Researcher: The target is a bacterial DUF4372 domain-containing protein: MIMPTKHTHFSESLLGFGGYLLKMINSKRTVDSLWNEYQKDLSRKNYTAKHNFDNFLLTLVFLHSVGAIEERGGGVVKCS

The starting antibody Fv, numbered sequentially along each chain, is: VH: EVTLKESGPALVKPTQTLTLTCTFSGFSILQRLLKKGWIRQPPGKALEWLANIYLFGSKNYNPSLKNRLTISKDTSKNQVVLTMTNMDPVDTATYYCARSFKRRFDVWGQGTMVTVSS VL: DIQMTQSPSSLSASVGDRVTITCLASEDIDKSLAWYQQKPGKAPKLLIYAASKLESGVPSRFSGSGSGTDYTLTISSLQPEDFATYYCQQSHDDLYTFGGGTKVEIK

The two are predicted to dock like this:
């Protein structure tokens, strides 16, 4: 079995965080409200993976590029 | 240090279309995607919000000016562009671009004065 | 559309005075309010967001309060550098309406 590469691990980290964020997007959410809710979950230890704000934005860009979210009225929504 | 700078004509004739460009620098590659907006201020008068463009390119406009405004962005050039049609002397103002985060404008350009006259 | 009525339109005060500026929204804006300072010839500078939260680097003599339709900016001890025009701005409906401004003159 081929061991995961550094690039494979990064991709898996984005997918993991992306899945978490998709669960948080249960209605239209602003980028700010998503970030704040993630910070709350981190402080309550409901989620433990630490990401800086740039990684958070990168994850949103990834979700948007694969069609998992779209932007409406200054917020993001899950695509059905 | 993050900065925004407005550019465009200083003088526009009535009925012409104004095009303003906001160039931003010092932002991280991803933070260049954050919401940008345009605000104007006629001499001696209050601030007036014009338009926002959001993270993925959706837009919102001041309802009273909506039919005259277009906002767009070019992420490859680090630019946001405002177009305003059918300019009138009452549109004479300083035009600012700004970054918006958490529903407030936290970084502003220095502004560019646009005069509309014959 | 939400209108913002800011008062007074101007005031004069001495260094050290407590200055209070008010904004009245035409409907409940649920603390979606920011305060800006603008000095002559300069771009506005953010002071307060979410009605009461102080922006980083802003002196603690500035404070914001209020809820519903009524909001207040307070300068606890006016300094010479506080000569400026102050604007409130609501964002509850995502339309970013500014108040008419309050010019604060030192003297």
């Amino acid at each position: 079995m081929i061991m995961p590469t550094k690039h494979t691990h990064f991709s898996e980290s984005l997918l993991g965080f992306g899945g978490y964020l998709l669960k948080m997007i249960n209605s239209k959410r602003t980028v700010d409200s998503l970030w704040n809710e993630y910070q709350k979950d981190l402080s309550r230890k409901n989620y433990t993976a630490k990401h800086n704000f740039d990684n958070f934005l990168l994850t949103l860009v990834f979700l948007h590029s694969v069609g998992a979210i779209e932007e409406r009225g200054g917020g993001v929504v899950k695509c059905s | 240090e993050v900065t925004l700078k407005e550019s465009g004509p200083a003088l526009v004739k009535p009925t012409q279309t104004l095009t303003l460009t906001c160039t931003f620098s010092g932002f991280s590659i991803l933070q260049r995607l954050l919401k940008k907006g345009w605000i104007r201020q006629p001499p001696g008068k209050a601030l007036e919000w014009l338009a926002n463009i959001y993270l993925f390119g959706s837009k919102n406009y001041n309802p009273s000016l909506k039919n005259r405004l277009t906002i767009s962005k070019d992420t490859s050039k680090n630019q946001v562009v405002l177009t305003m049609t059918n300019m009138d002397p009452v549109d004479t103002a300083t035009y600012y671009c700004a970054r918006s985060f958490k529903r407030r404008f936290d970084v502003w350009g220095q502004g560019t004065m646009v005069t509309v006259s014959s | 559309d939400i209108q913002m009525t800011q008062s007074p339109s101007s005031l004069s005060a001495s260094v050290g005075d407590r200055v209070t500026i008010t904004c009245l929204a035409s409907e409940d804006i649920d603390k979606s309010l920011a305060w800006y300072q603008q000095k002559p010839g300069k771009a506005p500078k953010l002071l307060i967001y979410a009605a009461s939260k102080l922006e980083s680097g802003v002196p603690s003599r500035f404070s914001g309060s209020g809820s519903g339709t009524d909001y207040t900016l307070t300068i606890s001890s006016l300094q010479p550098e506080d000569f400026a025009t102050y604007y409130c701005q609501q964002s509850h409906d995502d339309l970013y309406t500014f108040g008419g401004g309050t010019k604060v003159e030192i003297k």

Modeller: All structures and outcomes here are computed predictions, unverified by measurement.

Researcher: The first mutant has H:Y54W and H:L55W, where H: and L: mark the antibody's heavy and light chains and target residues have no prefix. H:Y54 rests against E71 and G74, while H:L55 touches L60 and makes a backbone hydrogen bond to E71. Does the pair help or hurt?

Modeller: It hurts predicted binding badly, so the starting design remains the parent. No reliable pose emerges. Adjacent tryptophans may be too bulky for this part of CDR-H2.

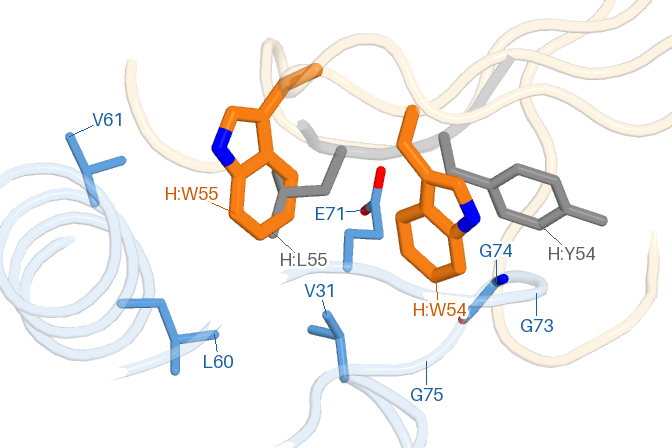
H:Y54W and H:L55W are overlaid on the parent's pose, with old side chains gray, new ones orange, and target residues, including L60, E71 and G74, blue. Each close-up shows one of several predicted models, with close polar atoms joined by dashes; the text follows the consensus of the predictions, so the two can differ.

Researcher: H:F56 lies against L60, V61, H64 and E71, H:S58 hydrogen-bonds to E71, and L:D94 grazes G73. Describe the change in predicted affinity from H:F56K, H:S58D and L:D94Y.

Modeller: Predicted affinity falls, and the binder cannot be placed with confidence. Lysine probably suits the largely hydrophobic patch poorly, and aspartate could repel E71, but the effects cannot be separated.

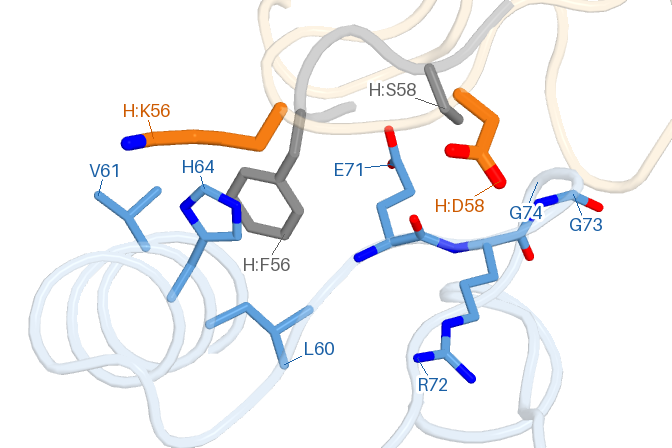
H:F56K and H:S58D are overlaid on the parent's pose near L60, V61, H64 and E71.

Researcher: How would binding shift with H:L55V and H:K102R? The leucine contacts L60 and E71, and the lysine's backbone hydrogen-bonds to D32.

Modeller: It would likely weaken. The pose is uncertain, but valine is shorter than leucine and branches nearer the backbone, so it might reach L60 less well.

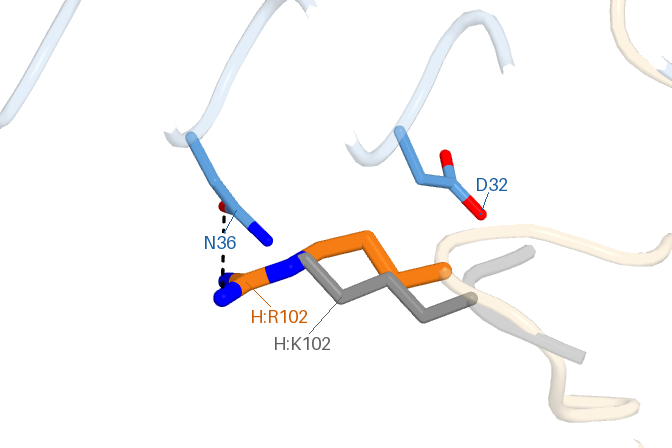
H:K102R is shown with D32 and N36.

Researcher: H:S28 hydrogen-bonds to D54, and H:L55 leans on L60. Is the H:S28D, H:L55A mutant going to bind worse?

Modeller: Yes, it is predicted to, and it has no dependable pose. Aspartate may be repelled by D54, while alanine gives up most of leucine's hydrophobic surface.

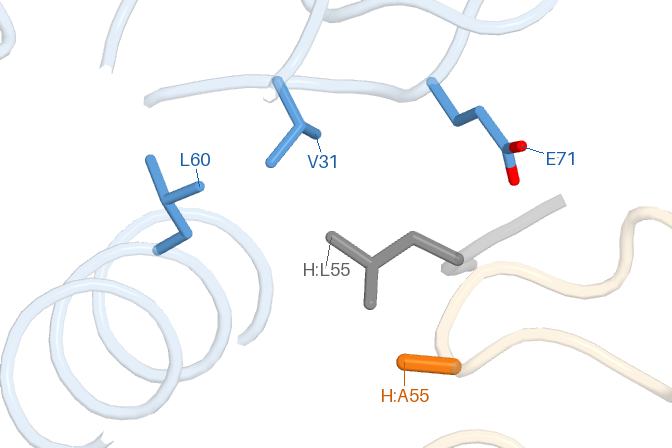
H:L55A is shown with V31, L60 and E71.

Researcher: H:L34 touches F53 and L57, H:L55 touches L60, and H:N60 has no stable contact. Does combining H:L34A, H:L55Y and H:N60D help or hurt?

Modeller: It hurts in the prediction, leaving the pose unresolved. Trimming one leucine and replacing another with a bulky ring could spoil the hydrophobic fit.

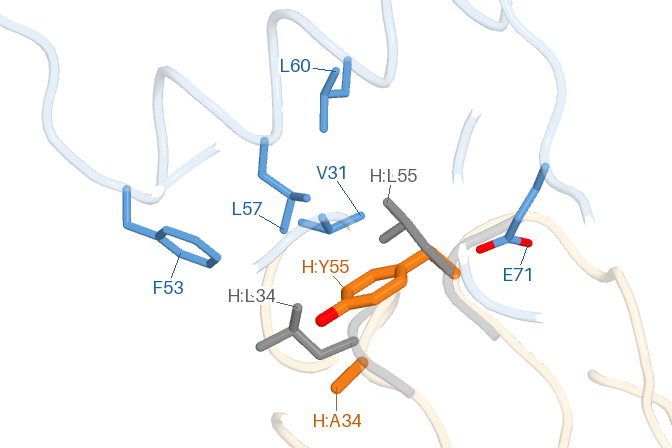
H:L34A and H:L55Y appear beside F53, L57, L60 and E71.

Researcher: Describe the change in predicted affinity from H:Y54R and H:F101N. The tyrosine sits against E71 and G74, the phenylalanine against D32 and F53.

Modeller: Predicted affinity falls. Arginine could in principle pair with E71, but no trustworthy pose supports that. Losing both aromatic surfaces probably costs more than any polar gain.

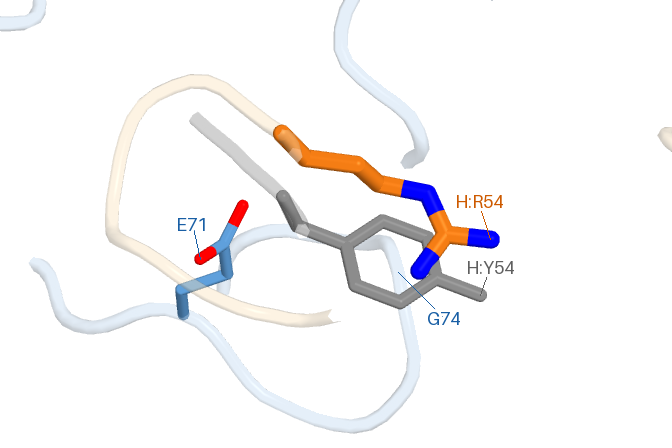
H:Y54R is shown with E71 and G74.

Researcher: H:L33 only brushes V61, and H:N60 has no steady partner. How would binding shift with H:L33R and H:N60L?

Modeller: It would probably strengthen, and this mutant becomes the parent. H:R33 now lies against V61, and H:L60 reaches G73. Arginine's long hydrocarbon stem can cover a valine, and leucine can settle on the backbone that glycine leaves exposed. Either could account for the gain.

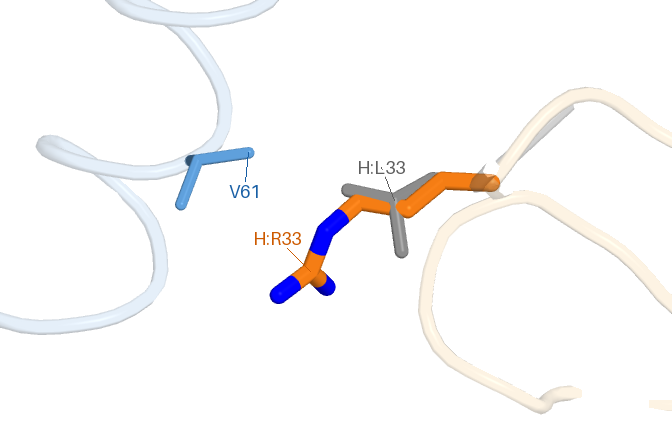
H:L33R is shown with V61.

Researcher: In this parent H:Y54 touches G74, and the H:G57 backbone bonds to E71. Is the H:Y54W, H:G57D mutant going to bind worse?

Modeller: Yes, far worse by prediction, with no convincing pose. A larger ring and the loss of glycine's flexibility might together strain this parent's loop.

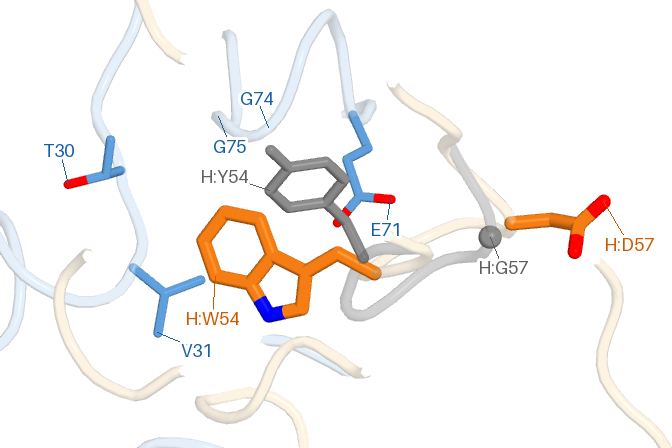
H:Y54W and H:G57D are overlaid on the parent's pose near E71, G74 and G75.

Researcher: H:L34 contacts F53 and L57, while H:K102 lies against D32 and bonds to it through the backbone. Do H:L34M and H:K102R help or hurt?

Modeller: They hurt predicted binding greatly. Both changes are conservative, and without a reliable pose the size of the loss is unexplained.

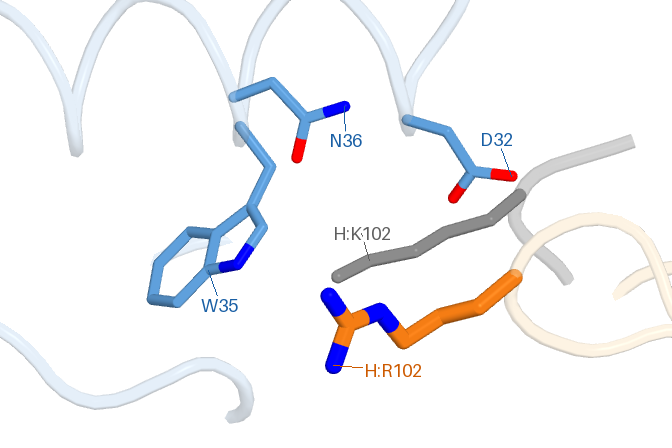
H:K102R appears beside D32, W35 and N36.

Researcher: Now pair H:K102R, at that same D32 contact, with L:Y96W, whose tyrosine has no lasting target contact. Describe the change in predicted affinity.

Modeller: Predicted affinity rises, and both mutations join the parent. H:R102 keeps the backbone bond to D32, and L:W96 makes no steady contact, so the contacts do not explain the gain. H:K102R also appears in losing mutants, which suggests its companions matter.

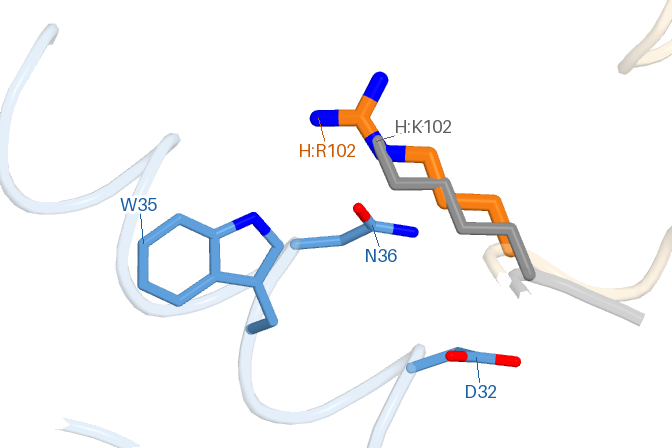
H:K102R is shown with D32, W35 and N36.

Researcher: How would binding shift with H:K35A, H:Y54W and L:S32Y? Of the old residues, only H:Y54 consistently touches the target, at G74.

Modeller: It would probably strengthen, and all three are carried forward. H:W54 spans G73 and G74, while the other two still lack steady contacts. H:S58 gains packing and a hydrogen bond with the G73 backbone, and H:R102 forms a salt bridge with D32, though some packing against F53, L57 and V76 is lost. The broad ring may suit this glycine loop, but its earlier losses suggest it needs compatible surroundings.

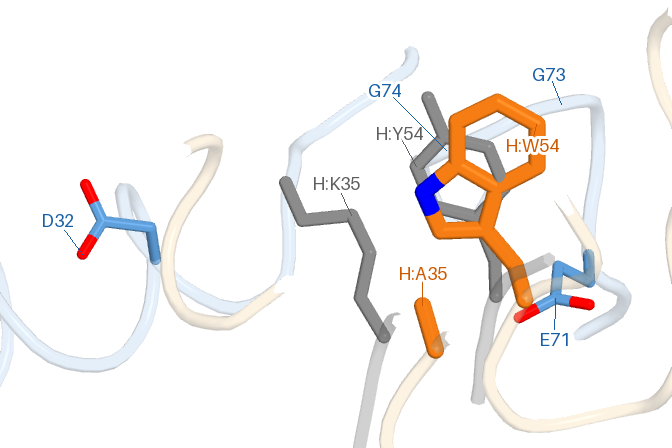
H:Y54W and H:K35A are shown with D32, E71, G73 and G74.

Researcher: H:G57 has its backbone bond to E71, and L:H92 has no regular contact. Is the H:G57D, L:H92Y mutant going to bind worse?

Modeller: No, it is predicted to bind better and becomes the parent. H:D57 keeps the backbone bond, L:Y92 finds no steady partner, and H:R103 now touches D32. The benefit may be indirect. H:W54 and H:D57 fare badly together in an earlier parent, so context seems to matter.

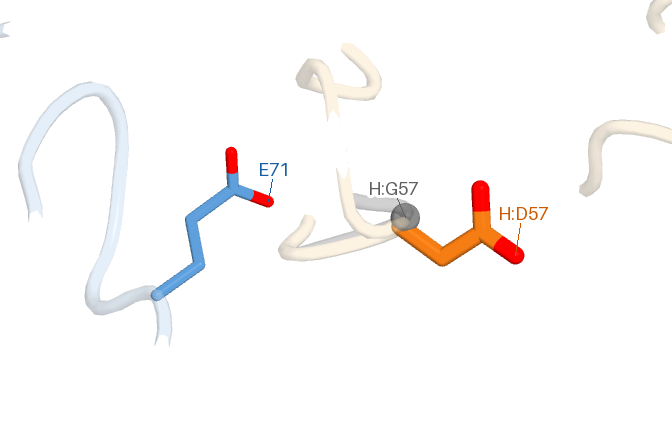
H:G57D is shown with E71.

Researcher: H:F56 contacts L60, V61, H64 and E71. L:D94 now forms a salt bridge with K28, touches G73 and bonds to the G74 backbone. Do H:F56Y and L:D94L help or hurt?

Modeller: They hurt predicted binding severely. The binder adopts a different pose, with L:L94 against L15, G18 and L63, and H:Y56 without stable contact. Leucine cannot replace aspartate's polar bonds, and tyrosine's hydroxyl may be costly to bury. Either could unseat the binder.

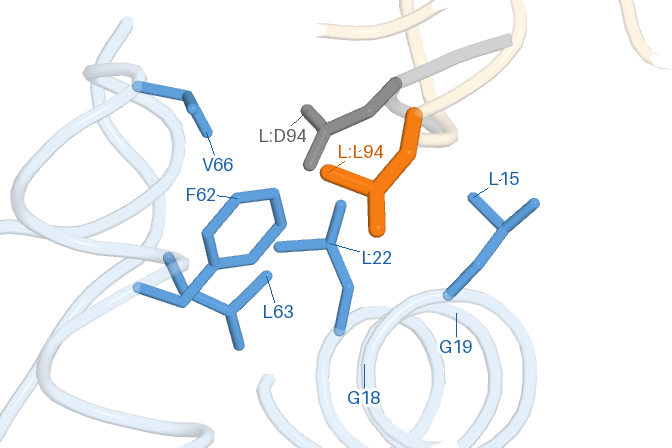
L:D94L appears near L15, G18 and L63, with the parent overlaid on the mutant's pose.

Researcher: Neither H:S100 nor L:D93 steadily touches the target. Describe the change in predicted affinity from H:S100I and L:D93S.

Modeller: Predicted affinity falls. Neither new residue engages the target, but H:S58 trades its G73 contacts for a hydrogen bond to E71, and H:R102 leaves F53. The mutations may shift the loops indirectly.

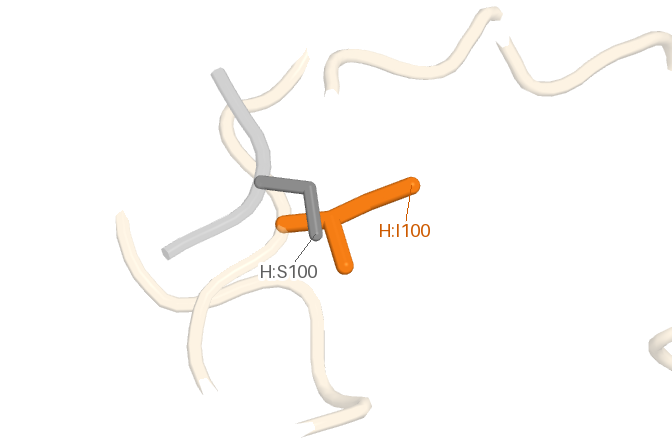
H:S100I is shown with no target residue close enough to draw.

Researcher: H:W54 covers G73 and G74, and H:L55 bonds to E71 through its backbone. How would binding shift with H:W54Y and H:L55V?

Modeller: It would likely weaken. Those contacts survive, H:V55 touches V31, and CDR-H1 gains contacts with F53 and D54. However, H:S58 lets go of G73 and H:R102 loses its salt bridge with D32, which may matter more.

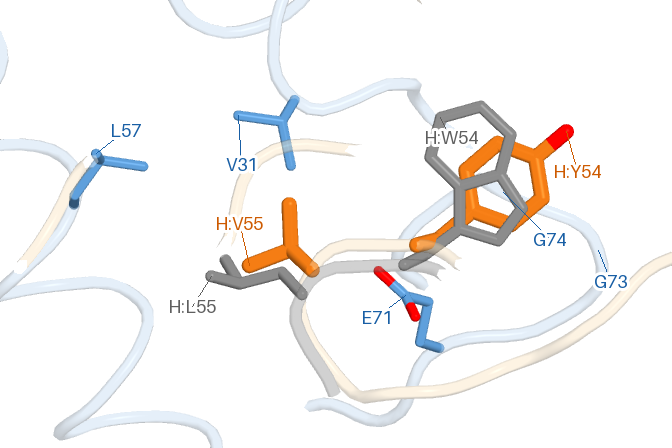
H:W54Y and H:L55V appear beside V31, E71, G73 and G74.

Researcher: H:R33 rests on V61, H:D57 has a backbone bond to E71, and H:L60 touches G73. Is the H:R33N, H:D57E, H:L60P mutant going to bind worse?

Modeller: Yes, much worse in the prediction, and no clear pose forms. Asparagine may be too short to cover V61, and proline could distort the CDR-H2 backbone.

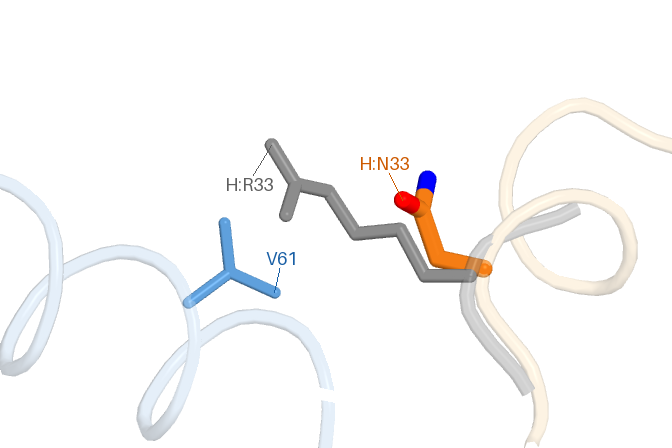
H:R33N is overlaid on the parent's pose beside V61.

Researcher: Do L:K53N and L:D93S help or hurt? Neither original residue has a persistent target contact.

Modeller: They hurt predicted binding. The replacements have no steady contacts either, and H:S58 gains a hydrogen bond to E71, which does not explain a loss. Both mutants containing L:D93S lose, so that aspartate might support its loop.

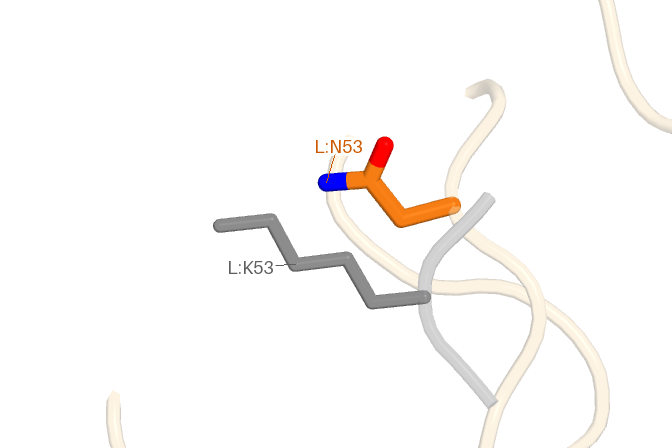
L:K53N is shown with no target residue near enough to include.

Researcher: H:S58 touches and hydrogen-bonds to E71 and G73, H:L60 meets G73, and H:F101 lies against F53. Describe the change in predicted affinity from H:S58T, H:L60W and H:F101S.

Modeller: Predicted affinity falls sharply. H:T58 holds E71 but not G73, H:W60 only skims G73, and H:W54 loses it. H:S101 bonds to D32 instead of covering F53. H:R102 trades its D32 salt bridge and N36 hydrogen bond for a backbone bond to D32. New CDR-H1 contacts with F53 and D54 apparently cannot offset these losses.

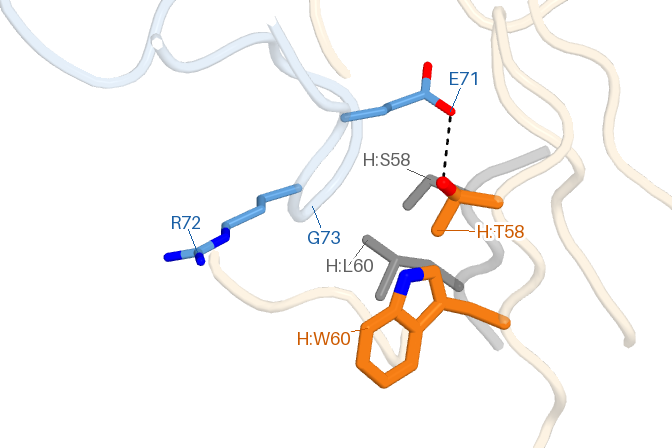
H:S58T and H:L60W are shown with E71, R72 and G73.

Researcher: Which design is best overall?

Modeller: The one carrying H:L33R, H:K35A, H:Y54W, H:G57D, H:N60L, H:K102R, L:S32Y, L:H92Y and L:Y96W. It is predicted to bind far better than the start, with moderate confidence in its interface.

Its sequence is: VH: EVTLKESGPALVKPTQTLTLTCTFSGFSILQRRLAKGWIRQPPGKALEWLANIWLFDSKLYNPSLKNRLTISKDTSKNQVVLTMTNMDPVDTATYYCARSFRRRFDVWGQGTMVTVSS VL: DIQMTQSPSSLSASVGDRVTITCLASEDIDKYLAWYQQKPGKAPKLLIYAASKLESGVPSRFSGSGSGTDYTLTISSLQPEDFATYYCQQSYDDLWTFGGGTKVEIK

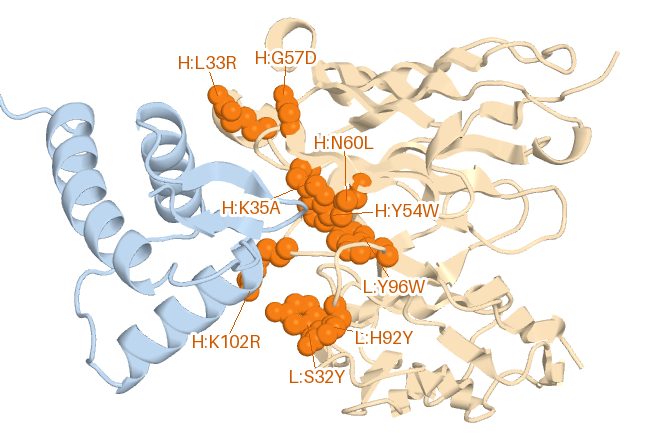
The final complex shows the target in pale blue and the binder in pale orange, with side chains that differ from the start as orange spheres.

Researcher: What does this target want from a binder?

Modeller: The predictions favor a CDR-H2 whose backbone, from H:55 to H:58, hydrogen-bonds to E71. Around it, they favor phenylalanine at H:56 against L60, V61 and H64, and tryptophan at H:54, serine at H:58 and leucine at H:60 against the G73–G74 loop. Nonpolar surfaces cover the helices, with H:L30 on L58, H:F101 on F53 and probably the stem of H:R33 on V61. Complementary charges complete the interface: H:R102 pairs with D32, and L:D94 with K28.

They disfavor mutants that replace H:L55, put polar groups at H:56 or H:101, remove the aspartate at L:93 or L:94, or loosen the contacts with G73 and D32. Every mutant combines changes, so these preferences are inferences, and a mutation that loses in one setting can be part of a gain in another.